The binder covers a mostly helical surface of a bacterial XRE family transcriptional regulator, running from the target's N-terminus, past a pair of arginines, to a hydrophobic patch.

Target sequence: MSREARSRFGNRVRILRQEKQMTQEALAELTGKSVEHISFIERGERAPSFAMILKLAEVLEISV

Starting minibinder, 85 residues: PDPLEREIGESFIDAYIRFGKTASEAEASRAAVVLVFVLRYRVRLSPEEIERLFEERARLRLSDGRLVANVIRIGRKAIAEVEAQ

Co-folded model of the target and the binder:
């Protein structure tokens, strides 16, 4: 996954988190990850694992 | 479709296929619904694009035709479920 693609997705995560008035610390706690890990994903420095995609969806809006 | 959105879709479906190698069918089916929702509404791919990506990535990543067919079937069902919501 290219840097541009990671950045596009990370920005969508950041916007959605901010729309829910959630801090990165709160998202980290709810996903069981470090704040640093959340920050890396939002900045596009890392692609999320599949487990992380599922957890982000669960926490940020999707009711499955 | 936007090339970056397609690239995200390819990456996420590849990750799904890796996840599915150790998942039960029930787990894989539930995970596919969540994945399709993300691709549809957060990555903004059309249902048709998502279906084609499931087909293309399954054929590319899996050598067993039964596994390929199963991934495609699960993807189509997940798309139908998400679109019915």
């Amino acid at each position: 996954m290219s840097r541009e693609a990671r950045s596009r997705f990370g920005n969508r995560v950041r916007i959605l988190r901010q729309e829910k008035q959630m801090t990165q610390e709160a998202l980290a706690e709810l996903t069981g990850k470090s704040v640093e890990h959340i920050s890396f994903i939002e900045r596009g420095e890392r692609a999320p694992s599949f487990a992380m995609i599922l957890k982000l969806a669960e926490v940020l809006e999707i009711s499955v | 479709p936007d090339p970056l959105e397609r690239e995200i879709g390819e990456s996420f479906i590849d990750a799904y296929i890796r996840f599915g190698k150790t998942a039960s069918e029930a787990e894989a089916s539930r995970a596919a619904v969540v994945l399709v929702f993300v691709l549809r509404y957060r990555v903004r791919l059309s249902p048709e694009e998502i279906e084609r990506l499931f087909e293309e990535r399954a054929r590319l990543r899996l050598s067993d035709g039964r596994l390929v067919a199963n991934v495609i079937r699960i993807g189509r069902k997940a798309i139908a479920e998400v679109e019915a919501q």

All structures and binding effects described here come from computation rather than measurement. Each trial mutates the current lead, the best design so far. Target residues are always marked as such; the others belong to the binder.

## Trial 1

Problem: What does F12N+F37E do to the starting design?

Solution: The modelled interface deteriorates sharply, and no reliable pose emerges. Phe12, in helix 1, ordinarily nestles among target Met1, Phe9, Pro48 and Ile53, while Phe37, in helix 2, has no steady partner. Lost hydrophobic packing at position 12 is the likelier cause, though neither mutation is tested alone.

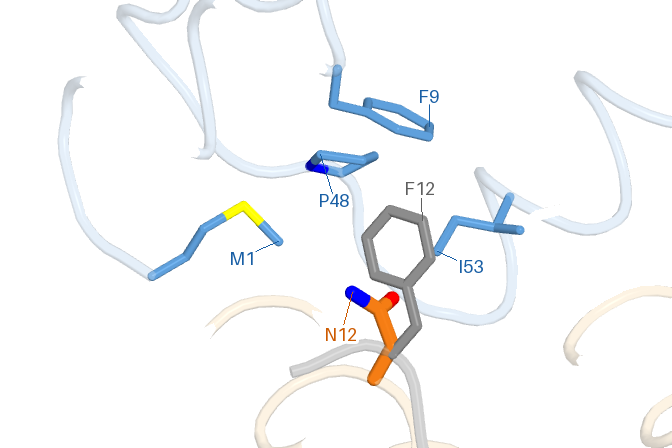
F12N beside target Met1, Phe9, Pro48 and Ile53, with the old side chain gray, the new one orange and target residues blue. Dashes in these pictures mark polar contacts in a single prediction; the text counts only contacts that most of the models share.

## Trial 2

Problem: How does Y16F+F37Q fare?

Solution: The modelled interface improves, making this the current lead. Phe16 lies against target Phe50 as tyrosine did, and Gln37 reaches target Ser63. Val38 and Arg42 pick up target Ile62, although Arg42 loses its salt bridge to target Glu61. Either mutation, or both, could be responsible.

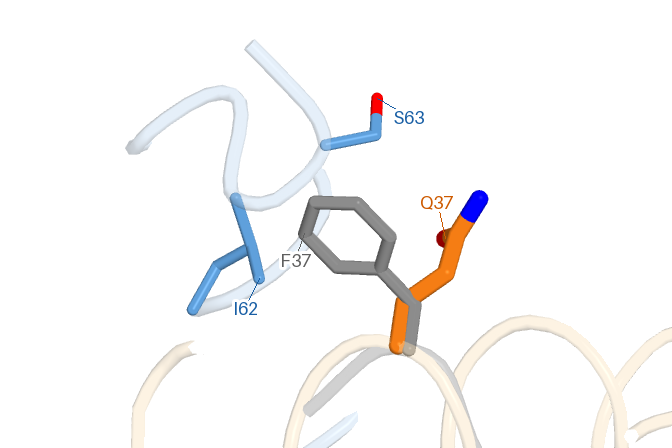
F37Q with target Ile62 and Ser63.

## Trial 3

Problem: What happens when V34K adds a charge to helix 2?

Solution: The modelled interface holds about level, so Val34 stays. Both residues touch target Leu54, and lysine's hydrocarbon stem may stand in for valine.

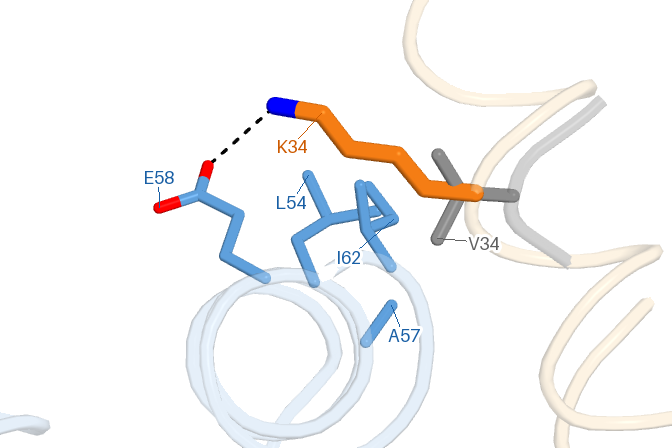
V34K with target Leu54, Ala57, Glu58 and Ile62.

## Trial 4

Problem: E7K reverses a charge in helix 1. What follows?

Solution: The modelled interface deteriorates severely, leaving no dependable pose. Glu7 rests against target Met1, Ser2 and Ala5, and hydrogen-bonds to that serine's side chain and backbone. Lysine cannot accept hydrogen bonds as a carboxylate does, which probably undoes this anchor.

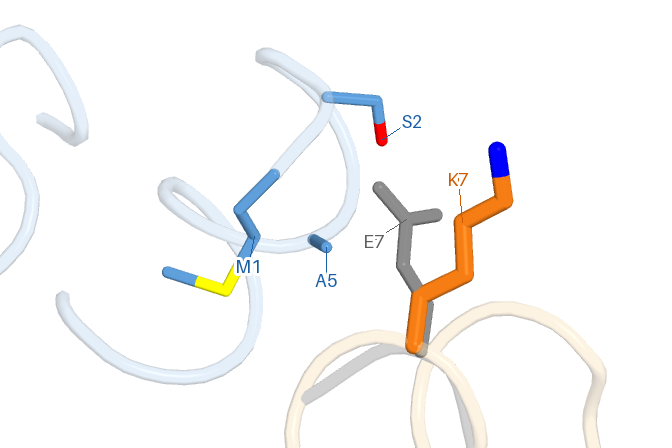
E7K laid onto the current lead's pose, with target Met1, Ser2 and Ala5.

## Trial 5

Problem: What comes of L35D, in helix 2?

Solution: A large deterioration of the modelled interface follows, and the binder's placement becomes uncertain. Leu35 presses against target Phe50, where burying a carboxylate would presumably cost hydration as well as packing.

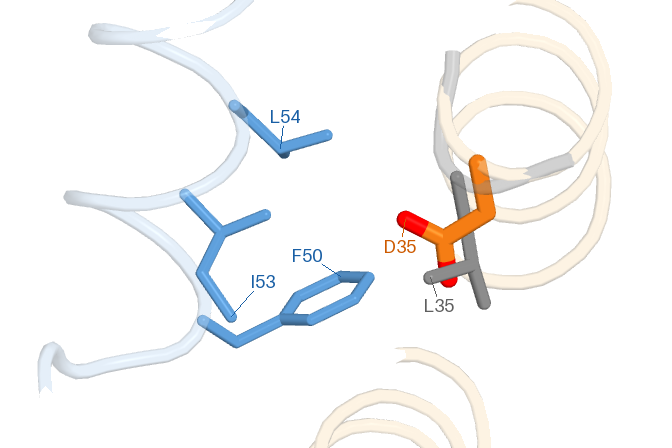
L35D with target Phe50, Ile53 and Leu54.

## Trial 6

Problem: S11F enlarges a helix 1 side chain. With what effect?

Solution: The modelled interface deteriorates. Phe11 keeps serine's contact with target Met1 and adds target Ala47, while Tyr41 gains target Val64. These extra contacts do not explain the decline.

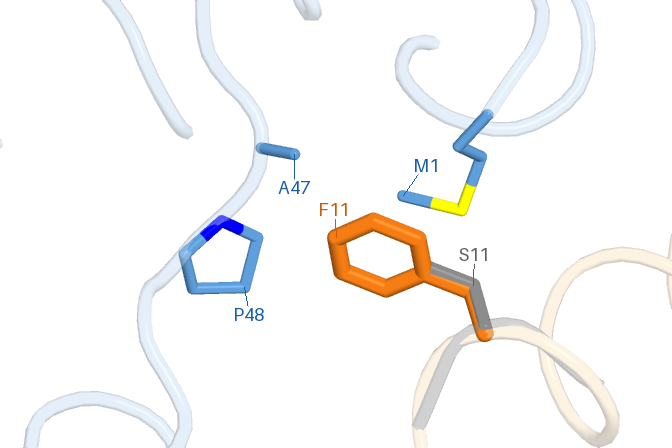
S11F with target Met1, Ala47 and Pro48.

## Trial 7

Problem: What if E7N supplies a neutral amide?

Solution: The modelled interface deteriorates greatly, with no convincing pose. Asparagine can form hydrogen bonds, but may lack the reach or charge that lets Glu7 hold target Ser2.

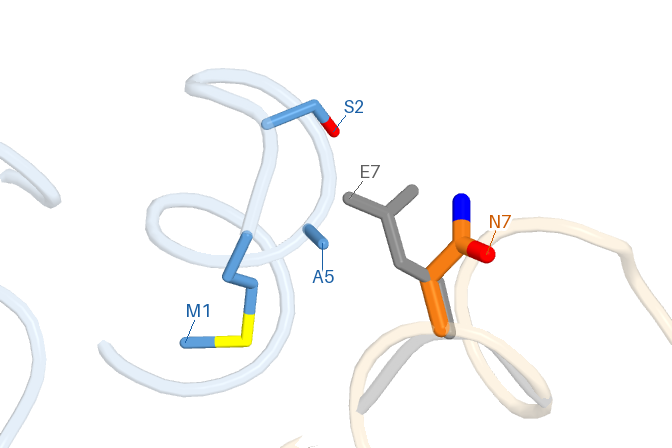
E7N overlaid on the current lead's pose, with target Met1, Ser2 and Ala5.

## Trial 8

Problem: How does the design respond to the tyrosines of E7Y+V38Y?

Solution: Its modelled interface deteriorates steeply, and the pose is unresolved. Tyr7 removes the carboxylate that bonds to target Ser2, while Tyr38 may crowd the spot where valine meets target Ile62. Their effects cannot be separated.

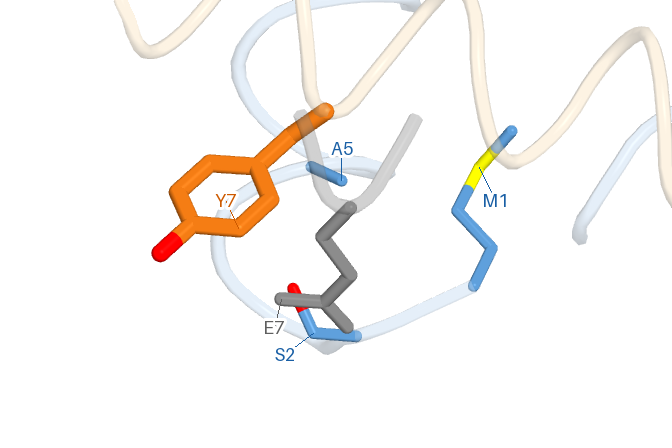
E7Y with target Met1, Ser2 and Ala5.

## Trial 9

Problem: F19Y adds a hydroxyl in helix 1. What results?

Solution: The modelled interface is essentially unchanged, and Phe19 remains. Either ring lies against target Phe50, which suggests room for the hydroxyl, although Val43 loses touch with target Phe9.

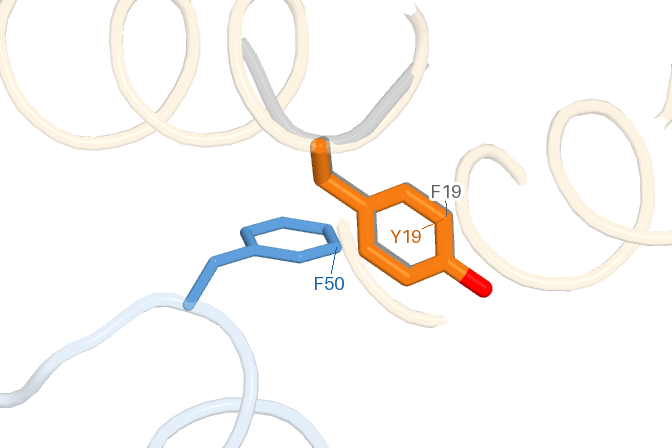
F19Y with target Phe50.

## Trial 10

Problem: What does R42K, exchanging positive residues in helix 2, do?

Solution: It makes the modelled interface deteriorate. Lys42 still touches target Leu16 and Ile62, and hydrogen-bonds to the latter's backbone. However, the bond from the binder's backbone to target Arg12 disappears, and lysine's charge sits near that arginine, suggesting repulsion. Glu5 also loses its salt bridge to target Arg12, and Ile8 slips from target Met1 and Phe9.

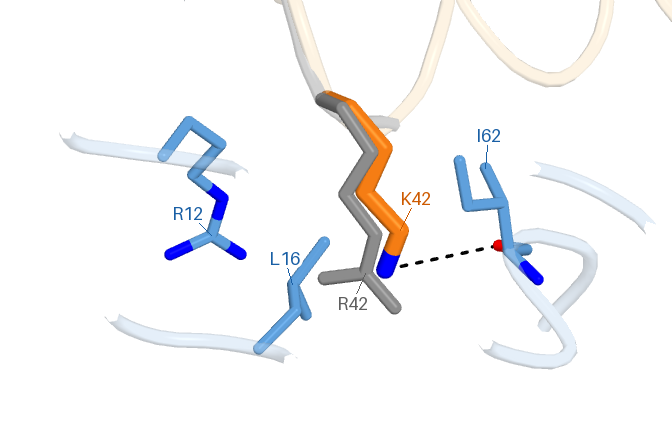
R42K with target Arg12, Leu16 and Ile62.

## Trial 11

Problem: I8L+A31S alters helices 1 and 2 together. How does it compare?

Solution: The modelled interface deteriorates markedly. Yet Leu8 retains target Met1, Ala5, Arg8 and Phe9 as partners, and Ser31 retains target Phe50 and Leu54. Further off, Val43 loses target Phe9 and Arg44 loses target Arg12. Altered branching at position 8 or a hydroxyl among hydrophobic neighbours at 31 could be to blame.

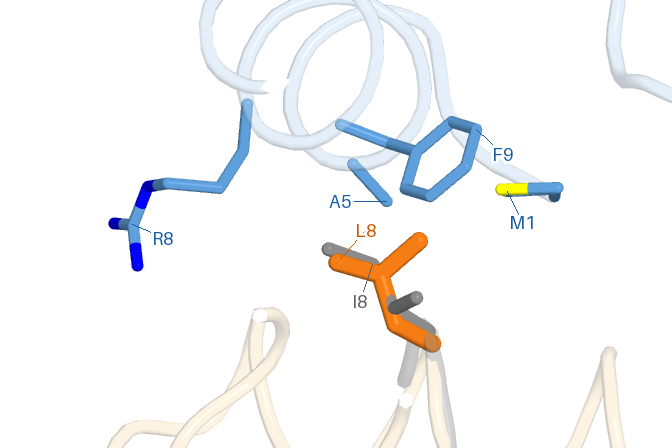
I8L with target Met1, Ala5, Arg8 and Phe9.

## Trial 12

Problem: Where does F16Y+F19K take the design?

Solution: The modelled interface deteriorates heavily, yielding no trustworthy pose. Both phenylalanines contact target Phe50 in the current lead. Since Tyr16 also does so in the starting design, suspicion falls on replacing the ring at 19 with a charge, though that is not isolated.

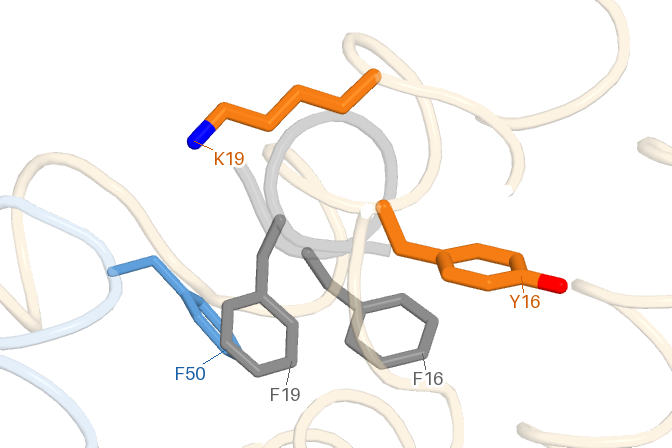
F16Y+F19K laid onto the current lead's pose, with target Phe50.

## Trial 13

Problem: What would you expect from E7F+F19L?

Solution: Deterioration of the modelled interface is severe, and no pose is well supported. Phenylalanine cannot reproduce Glu7's hydrogen bonds to target Ser2, and Leu19 offers target Phe50 no ring. The earlier position 7 results suggest E7F could suffice, leaving leucine's effect unknown.

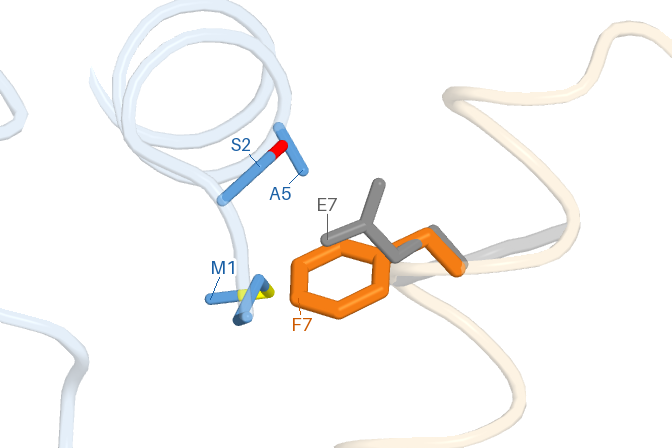
E7F overlaid on the current lead's pose, with target Met1, Ser2 and Ala5.

## Trial 14

Problem: A15I+A31I adds hydrophobic surface to helices 1 and 2. What happens?

Solution: The modelled interface deteriorates drastically, and the binder cannot be placed with confidence. Both alanines touch target Phe50, and Ala31 also meets target Leu54. At least one site probably lacks room for isoleucine.

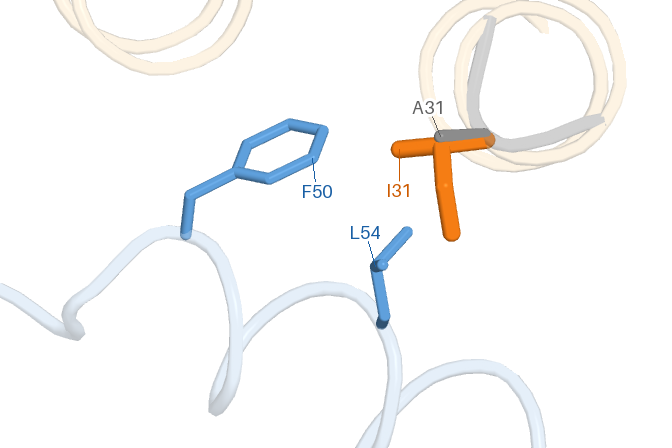
A31I laid onto the current lead's pose, with target Phe50 and Leu54.

## Trial 15

Problem: How does the unbranched side chain of I8M perform?

Solution: The modelled interface deteriorates by a wide margin. Met8 keeps target Met1, Ala5, Arg8 and Phe9, and Tyr41 gains target Val64, but Glu5's salt bridge to target Arg8 and Val43's contact with target Phe9 vanish. Isoleucine's shape may help seat the surrounding interface, a reading consistent with trial 11.

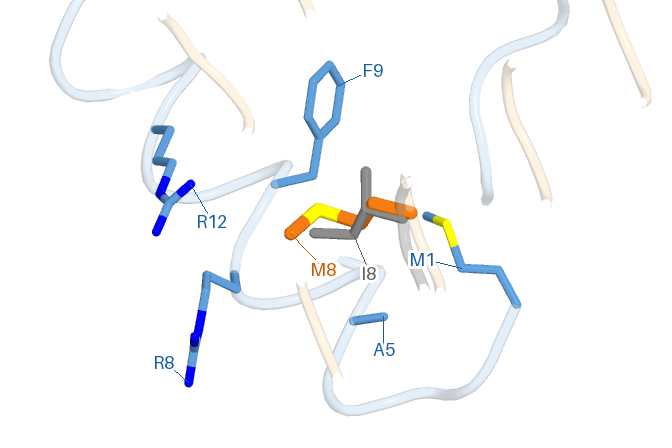
I8M with target Met1, Ala5, Arg8, Phe9 and Arg12.

## Trial 16

Problem: E5D shortens an acidic side chain in helix 1. With what result?

Solution: The modelled interface improves, and Asp5 joins the current lead. Both acids form salt bridges with target Arg8 and Arg12, so the contacts leave the gain unexplained. Perhaps the shorter chain gives up less freedom on pairing.

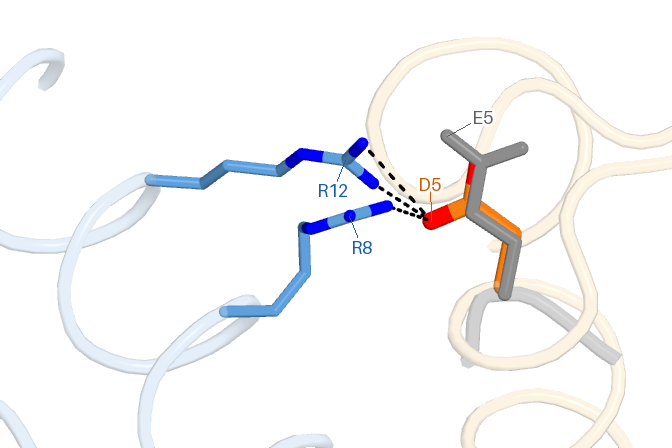
E5D with target Arg8 and Arg12.

## Trial 17

Problem: What happens when R42V trades a charge for a small hydrophobic group?

Solution: An improvement in the modelled interface carries Val42 into the current lead. It keeps target Leu16 and Ile62, preserves its backbone hydrogen bond to target Arg12, and adds target Phe9, although Ala31 loses target Leu54 and Val38 loses target Ile62. Valine plausibly suits this hydrophobic site while avoiding the positive charge that arginine or lysine brings near target Arg12.

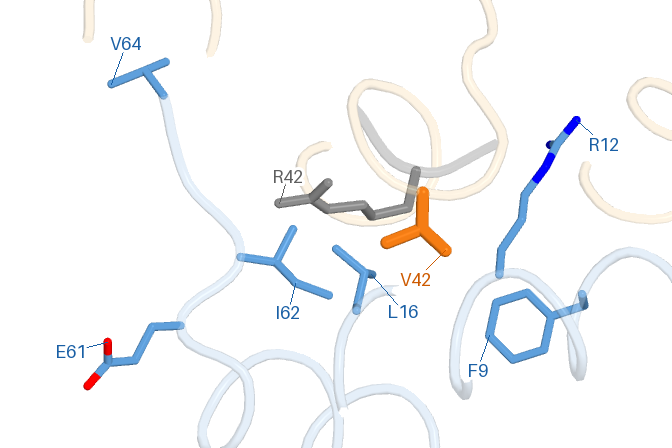
R42V with target Phe9, Arg12, Leu16, Glu61, Ile62 and Val64.

## Trial 18

Problem: How does V43Q, at the end of helix 2, fare?

Solution: The modelled interface is about as good as before, so Val43 stays. Valine contacts target Phe9 and bonds through its backbone to target Arg12, whereas glutamine only grazes them. Shifts elsewhere may compensate: Ala31 regains target Leu54 and Val42 packs against target Arg12 instead of target Leu16, though Val38 leaves target Ile53.

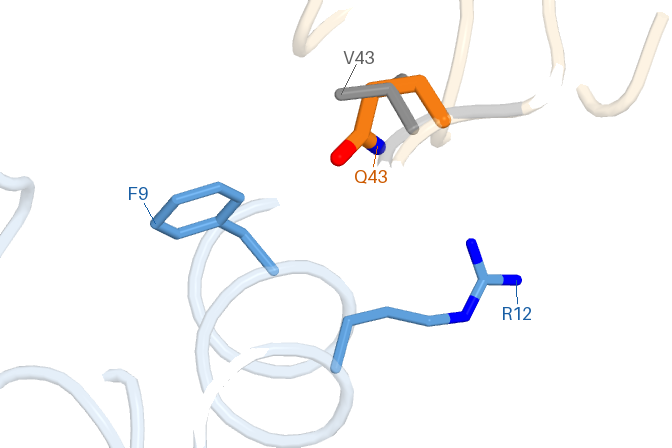
V43Q with target Phe9 and Arg12.

## The resulting design

The best design of the series carries E5D+Y16F+F37Q+R42V, and its modelled interface is confidently predicted and greatly improved over the start.

Final sequence: PDPLDREIGESFIDAFIRFGKTASEAEASRAAVVLVQVLRYVVRLSPEEIERLFEERARLRLSDGRLVANVIRIGRKAIAEVEAQ

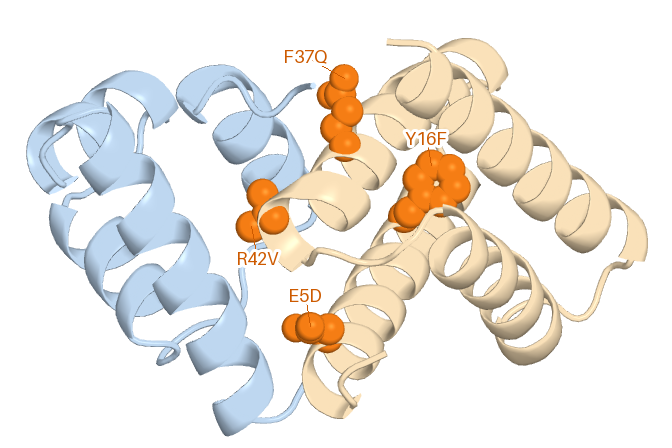
The final complex, with the target pale blue, the binder pale orange and side chains that differ from the start as orange spheres.

## What this target wants

Near the target's N-terminus, the predictions favor Glu7 hydrogen-bonded to target Ser2, isoleucine at position 8, and an acid at 5, preferably aspartate, facing target Arg8 and Arg12. At 42 they prefer compact, hydrophobic valine to arginine or lysine.

The favored designs also set Phe12 against target Phe9 and Ile53, and surround target Phe50 with aromatic rings at 16 and 19, leucine at 35 and alanines at 15 and 31, though much of that evidence comes from paired mutations. Lys34, Tyr19 and Gln43 are each tolerated without gain.

For predicted binding, avoid replacing Glu7, reshaping Ile8, putting a bulky ring at 11, enlarging both alanines, or bringing charge against target Phe50.